# An antibody on the helical face of a repeat protein

## The site and the starting antibody

The target was a tetratrico peptide repeat group 5 domain-containing protein from Bacillales; the sequence used may be only one domain of it. Repeats of this family are built from paired helices and commonly mediate contacts between proteins.

Target sequence: MNTKSNFRERLNKAIALREDGRAKQDMAILKEARDLLLNMSKDHPDNAEINYQIGIAYDNSGLNNKAIPYYVKSIDQGLSGSDLQRCLFGLKACSAPLSIRIFACGGFST

The site posed a mixed chemical problem. Ile68, Pro69, Val72, Ile75, Leu88 and Leu91 of the target offered a greasy surface, but Lys31, Arg34, Lys66, Lys73 and Lys92 surrounded it with positive charge, and Asp76 added a lone acid. A binder had to cover the nonpolar patch while finding partners for the charges.

The starting binder was an antibody Fv, a heavy-chain and a light-chain variable domain, numbered here sequentially along each chain.

Starting sequences: VH: QVHLVQSGAEVKEPGSSVTVSCKASGGIFRVLGISWVRQAPGQGLEWMGGIFIISDTRTSAQRFQGRVTFTADESTTTVYMDLSSLRSDDTAVYYCAREGYTDPESDSDRVAIHLDSWGQGTLVTVSS VL: EIVMTQSPATLSLSSGERATLSCRASRSIDLLLAWYQQKPGQAPRLLIYDTSKRATGFSARFAGSGSGTEFTLTISSLQSEDSAIYYCQQGELGGPLTFGQGTKVEIK

In the starting model, heavy-chain Val31, Phe52 and Ile54 covered the helices around Ile75 and Leu91, while the long CDR-H3 reached Asn65, Lys66, Pro69 and Tyr70. Light-chain Leu93 touched Asn65 and Ile68. All structures and outcomes here were computed, not measured in an experiment.

## The edge of CDR-H2 and the long CDR-H3

Trial 1 combined heavy-chain Arg58→Thr + Thr102→Ser. Judged against the starting design, the variant's predicted hold on the target was firmer, and both edits were carried forward into the current lead. Neither position had a lasting contact with the target before or after, so the contacts at the edited sites don't explain the gain. Nearby, heavy-chain Asp103 lost its salt bridge with target Lys66 and its contacts with Tyr70, while heavy-chain Tyr101 gained Ile68 and Pro104 gained Tyr70. The two edits were never separated.

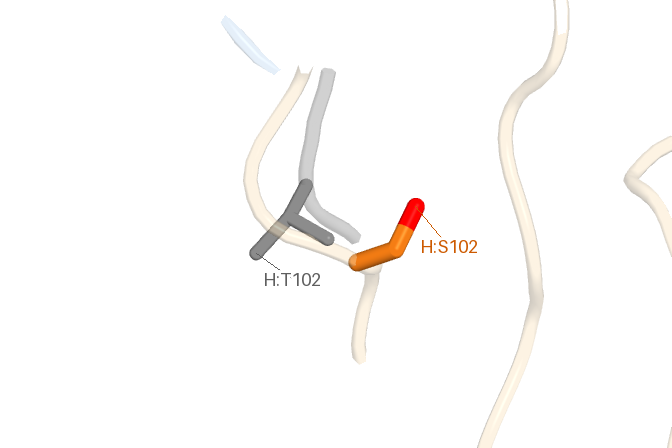
Heavy-chain Thr102→Ser, with the old side chain in gray and the new one in orange; no target residue, which would be blue, is close enough to be drawn. In every panel, a dashed line is a polar contact in that particular model; the text follows the consensus of the predictions, so the two can differ.

Trial 2 combined heavy-chain Pro104→Gly + Val111→Phe. The model suggested that this pair left affinity for the target far lower than before, and the current lead stood. In the lead, Pro104 rested against target Tyr70, and Val111 against Asn65, Lys66 and Pro69. In the variant, neither new residue could be placed with confidence. Glycine has no side chain to replace proline's contact and phenylalanine is bulkier than valine, so either edit may have done the harm; the trial can't say which.

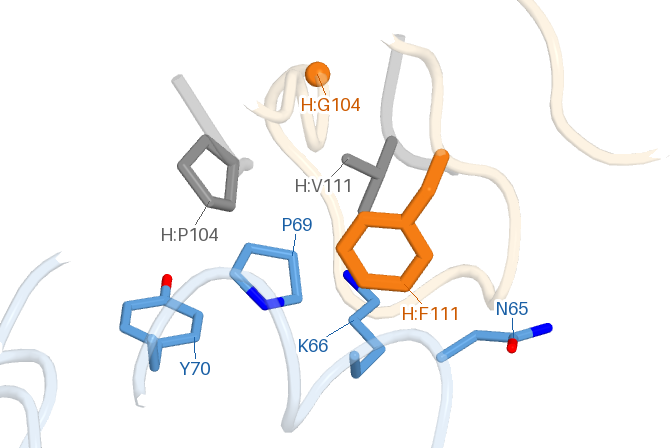
Heavy-chain Pro104→Gly and Val111→Phe, shown with target Asn65, Lys66, Pro69 and Tyr70.

## CDR-H1 over Ile75

Trial 3 made a single edit, heavy-chain Ile28→Thr. The computed verdict was inconsequential: the variant ranked about level with the current lead, which stayed as it was. Isoleucine had touched target Ile75, and threonine did the same. Threonine keeps a methyl group, which probably sufficed for so modest a contact.

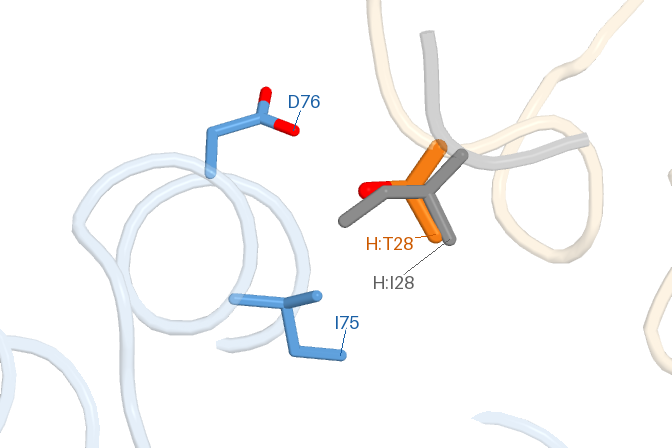
Heavy-chain Ile28→Thr, shown with target Ile75 and Asp76.

Trial 4 made the edit heavy-chain Val31→Ile. Judged against the current lead, the variant's predicted hold on the target was firmer, and Ile31 was carried forward. Valine had met target Ile75 and Leu91; isoleucine kept both and added Val72. The likely reason is size: one more carbon put more nonpolar surface against a nonpolar part of the target.

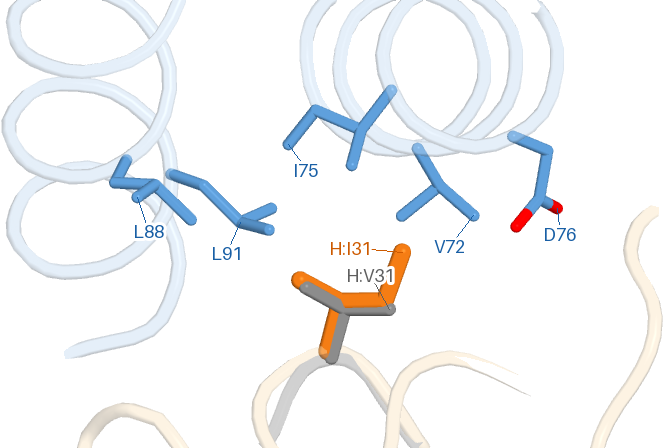
Heavy-chain Val31→Ile, shown with target Val72, Ile75, Asp76, Leu88 and Leu91.

## The base and tip of CDR-H3

Trial 5 combined heavy-chain Arg98→Phe + Tyr101→His. The model suggested that the pair left affinity for the target far lower than before, and neither edit was kept. Arg98 had only a marginal contact with target Asp76 in this lead, and Phe98 had none. Tyr101 had covered Ile68, Pro69 and Val72, whereas His101 kept only Pro69. Histidine is smaller and more polar than tyrosine, which may have cost nonpolar contact, but phenylalanine also removed a positive charge near an acid. The shares of the two edits remain unknown.

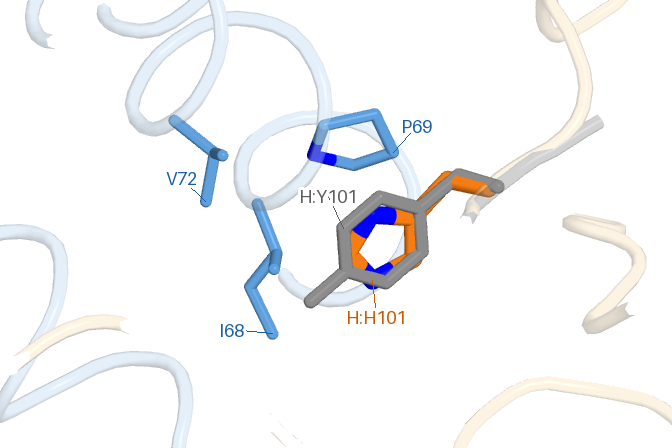
Heavy-chain Tyr101→His, shown with target Ile68, Pro69 and Val72.

Trial 6 made the edit heavy-chain Asp103→Leu. The computed verdict was beneficial, and Leu103 joined the current lead. Asp103 had no lasting contact in that lead, its earlier link to Lys66 having already gone; Leu103 lay against target Pro69, Tyr70 and Lys73. A nonpolar side chain probably suited Pro69 and Tyr70 better than a charged one. Elsewhere, the backbone of heavy-chain Pro104 gained a hydrogen bond to Tyr58, and heavy-chain Asp107 gained a salt bridge with Arg34. Some contacts were lost too, including Ile28 with Ile75 and Tyr101 with Ile68.

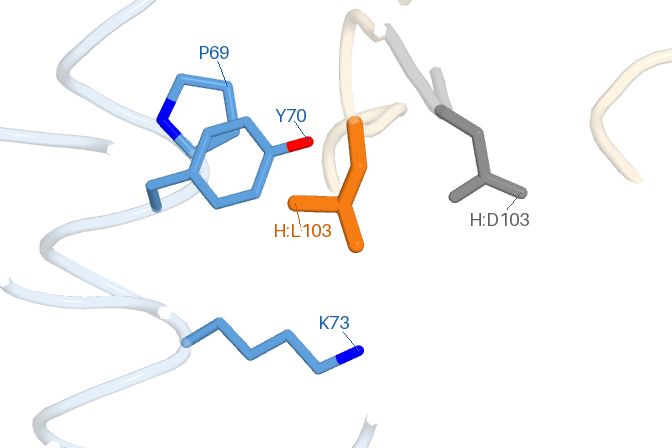
Heavy-chain Asp103→Leu, shown with target Pro69, Tyr70 and Lys73.

## CDR-H2 at the end of the helix, and two loops revisited

Trial 7 made the edit heavy-chain Thr57→Asp. Judged against the current lead, the variant's predicted hold was neither firmer nor looser, and Thr57 stayed. The threonine side chain had hydrogen-bonded to the backbone of target Ser95 and touched Pro97. Aspartate instead reached the backbone of Leu98 and Ser99, bonded to Ser99 itself, and touched Ala96. Both side chains can hydrogen-bond, so one set of polar contacts may simply have replaced another.

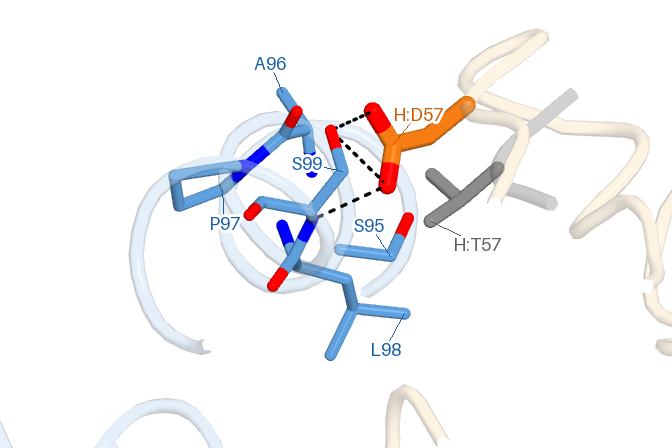
Heavy-chain Thr57→Asp, shown with target Ser95, Ala96, Pro97, Leu98 and Ser99.

Trial 8 combined heavy-chain Ile31→Val + Leu103→Pro. The model suggested that the pair left affinity for the target lower than before, so Ile31 and Leu103 remained. Val31 still met target Ile75 and Leu91. Pro103 kept Pro69 and Tyr70 but lost Lys73, and the backbone hydrogen bond from heavy-chain Pro104 to Tyr58 disappeared. Both replacements are smaller than what they replaced, which may have reduced the buried surface. The result agreed with the earlier gain from Ile31, but it didn't isolate either edit.

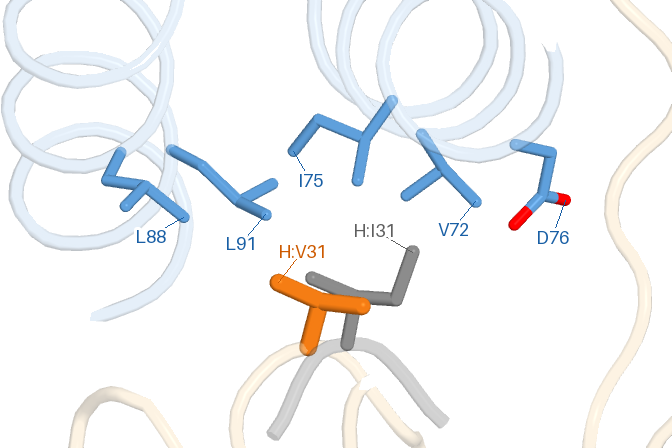
Heavy-chain Ile31→Val, shown with target Val72, Ile75, Asp76, Leu88 and Leu91.

Trial 9 combined heavy-chain Phe52→Tyr + Ser55→Val. The computed verdict was inconsequential, and the current lead was unchanged. Phe52 had covered target Ile68, Leu91 and Ser95; Tyr52 touched Leu98 instead. Ser55 had hydrogen-bonded to Ser95, both its side chain and its backbone, and valine kept only contact with that residue. Heavy-chain Ile54 also lost Leu88 and Leu91, while Ile28 regained Ile75 and added Leu84. The new contacts may have offset the lost ones, though the pair could also hide opposite effects.

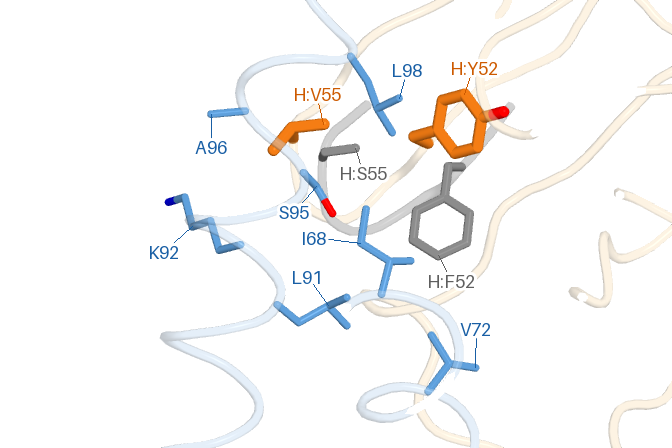
Heavy-chain Phe52→Tyr and Ser55→Val, shown with target Ile68, Val72, Leu91, Lys92, Ser95, Ala96 and Leu98.

## CDR-H3 against the basic residues and Pro69

Trial 10 made the edit heavy-chain Asp107→Gln. Judged against the current lead, the variant's predicted hold on the target was far looser, and Asp107 stayed. The aspartate had formed a salt bridge with target Arg34, and its backbone had hydrogen-bonded to Lys66. Gln107 made no lasting contact. Glutamine is neutral and can't form that salt bridge, which is the likeliest reason for the loss. Heavy-chain Asp109 gained a salt bridge with Lys66, but this didn't make up for it in the prediction.

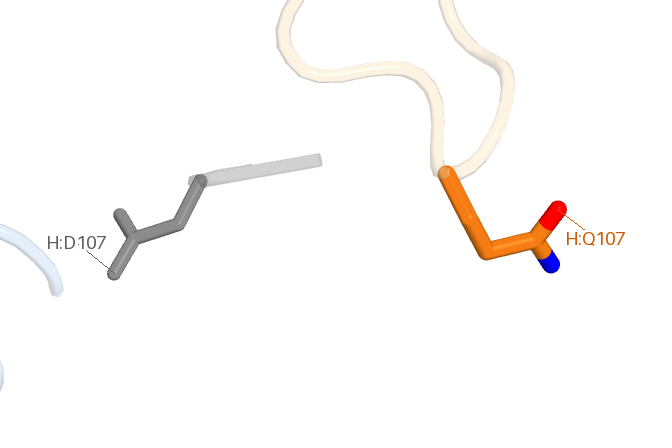
Heavy-chain Asp107→Gln, with the old binder laid onto the new pose; no target residue is close enough to be drawn.

Trial 11 made the edit heavy-chain Leu103→Trp. The model suggested that it left affinity for the target lower than before, and Leu103 was retained. Tryptophan kept target Pro69 and Tyr70, added Lys66 and a hydrogen bond to Tyr70, and gave up Lys73. The binder's pose shifted, and heavy-chain Pro104 lost its hydrogen bond to Tyr58 along with its contacts with Lys66 and Pro69. Tryptophan's bulk probably disturbed neighbors that leucine had left in place.

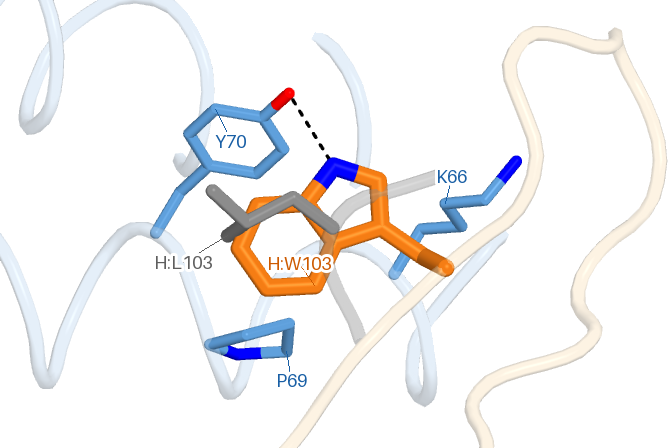
Heavy-chain Leu103→Trp, with the old binder laid onto the new pose, shown with target Lys66, Pro69 and Tyr70.

## CDR-H2 again, and the light-chain contact

Trial 12 made the edit heavy-chain Ser55→Trp. The computed verdict was inconsequential, and Ser55 stayed in the current lead. Serine had hydrogen-bonded to target Ser95 and touched Ala96. Tryptophan spread over a wide area, from Ile68 and Leu91 to Pro97, with hydrogen bonds to the backbone of Leu91 and Cys94. Yet heavy-chain Phe52 lost Leu91 and Ser95, and Ile54 lost Leu88. The large ring seems to have taken over surface that its neighbors already used.

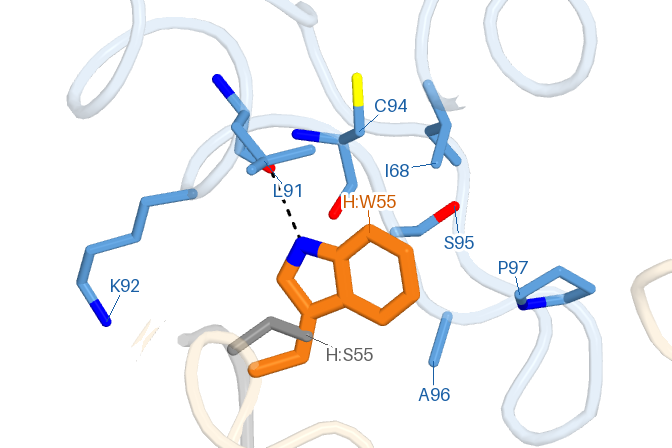
Heavy-chain Ser55→Trp, shown with target Ile68, Leu91, Lys92, Cys94, Ser95, Ala96 and Pro97.

Trial 13 made the edit light-chain Leu93→Pro. Judged against the current lead, the variant's predicted hold on the target was looser, and Leu93 was kept. Leucine had covered target Asn65 and Ile68; proline left both and touched Arg101 instead. Trading a nonpolar partner for a charged one probably suited a nonpolar side chain less well.

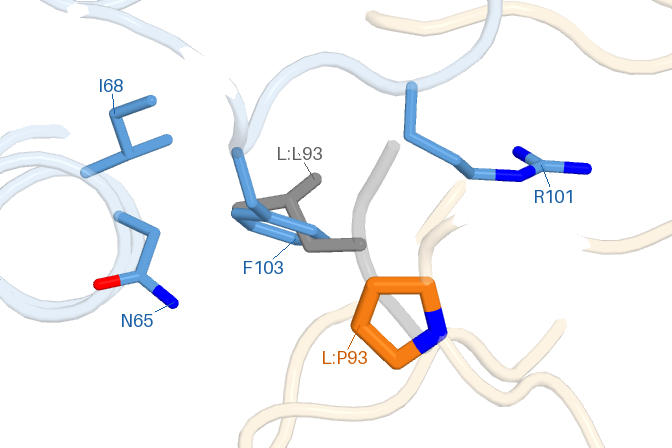
Light-chain Leu93→Pro, shown with target Asn65, Ile68, Arg101 and Phe103.

## Small adjustments across the heavy-chain loops

Trial 14 made the edit heavy-chain Ser102→Met. The model suggested that it left affinity for the target lower than before, and Ser102 stayed. Serine had made only a glancing contact with target Pro69, and methionine made none that lasted. Around it, heavy-chain Arg98 lost its salt bridge with Asp76, Leu103 lost Lys73, and the backbone of Pro104 lost Tyr58, although Tyr101 gained Ile68 and Val72. The longer side chain may have upset these neighbors.

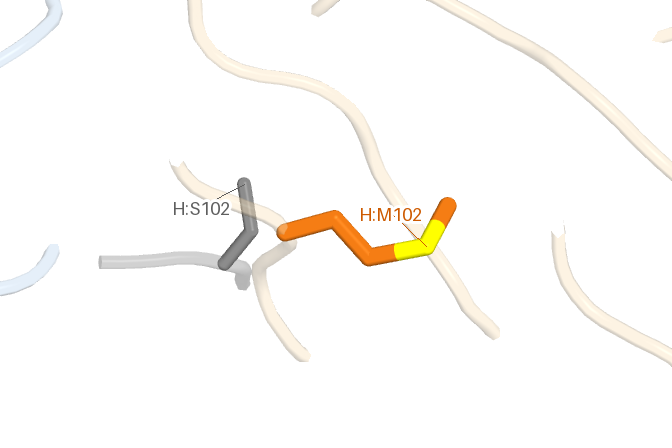
Heavy-chain Ser102→Met; no target residue is close enough to be drawn.

Trial 15 made the edit heavy-chain Ile31→Met. The computed verdict was inconsequential, and Ile31 remained. Isoleucine had met target Ile75 and Leu91; methionine kept Ile75 and exchanged Leu91 for Val72. Both side chains are nonpolar and similar in size, which probably explains the tie.

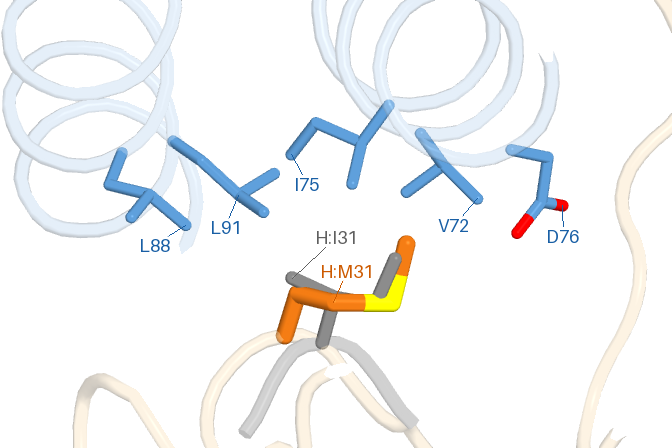
Heavy-chain Ile31→Met, shown with target Val72, Ile75, Asp76, Leu88 and Leu91.

Trial 16 made the edit heavy-chain Ile54→Met. Judged against the current lead, the variant's predicted hold was neither firmer nor looser, and Ile54 stayed. Both residues covered target Leu88, Leu91 and Lys92, so one nonpolar side chain again appears to have stood in for another. Small losses elsewhere, at heavy-chain Ser55 and light-chain Leu93, didn't change the ranking.

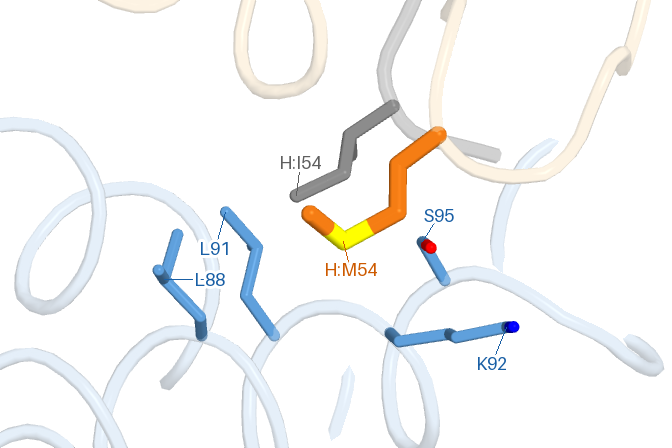
Heavy-chain Ile54→Met, shown with target Leu88, Leu91, Lys92 and Ser95.

## The final design

The overall best was the lead established in trial 6. It carried four heavy-chain edits relative to the start: Val31→Ile, Arg58→Thr, Thr102→Ser and Asp103→Leu. Its predicted binding ranked far better than the starting design's, and its modelled interface was confident.

Final sequences: VH: QVHLVQSGAEVKEPGSSVTVSCKASGGIFRILGISWVRQAPGQGLEWMGGIFIISDTTTSAQRFQGRVTFTADESTTTVYMDLSSLRSDDTAVYYCAREGYSLPESDSDRVAIHLDSWGQGTLVTVSS VL: EIVMTQSPATLSLSSGERATLSCRASRSIDLLLAWYQQKPGQAPRLLIYDTSKRATGFSARFAGSGSGTEFTLTISSLQSEDSAIYYCQQGELGGPLTFGQGTKVEIK

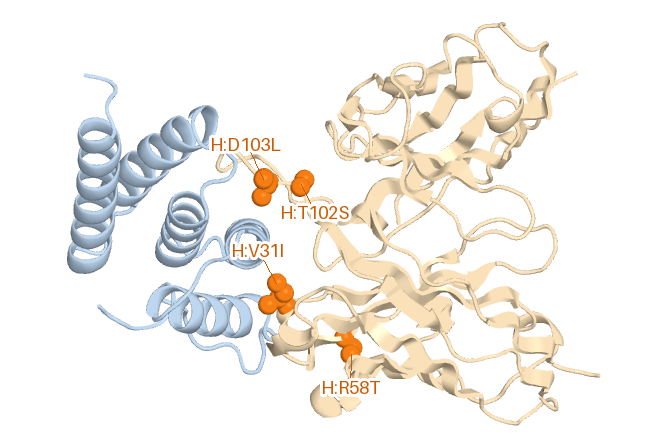
The whole final complex, with the target in pale blue, the binder in pale orange and the side chains that differ from the start as orange spheres.

## What this target wants from a binder

The predictions favor a nonpolar core flanked by well-placed charge. At heavy-chain 31, facing target Ile75 and Leu91, they favor isoleucine over valine, with methionine about equal. At heavy-chain 103, beside Pro69 and Tyr70, they favor leucine: aspartate ranked lower, as did the bulkier tryptophan, and proline did so only alongside another edit. Light-chain 93 favors leucine over proline, near Asn65 and Ile68.

The clearest charge requirement is an acid at heavy-chain 107, opposite Arg34, where neutral glutamine was predicted to be far worse. Heavy-chain Arg98 and Tyr101 are best kept together, as are Pro104 and Val111: each pair failed badly in prediction when changed, but which member matters more is unresolved. At heavy-chain 102, small serine is favored over methionine. The benefit of serine over threonine there can't be separated from that of Arg58→Thr.

CDR-H2 looks more forgiving. Position 54 accepted isoleucine or methionine, 57 accepted threonine or aspartate, and 55 accepted serine or tryptophan, all with little predicted change. Position 28 in CDR-H1 was similarly tolerant of threonine. The predictions caution against bulk at heavy-chain 102 and 103, loss of the acid at 107, and judging an edit by its number of new contacts, since tryptophan gained several at 55 without any predicted benefit.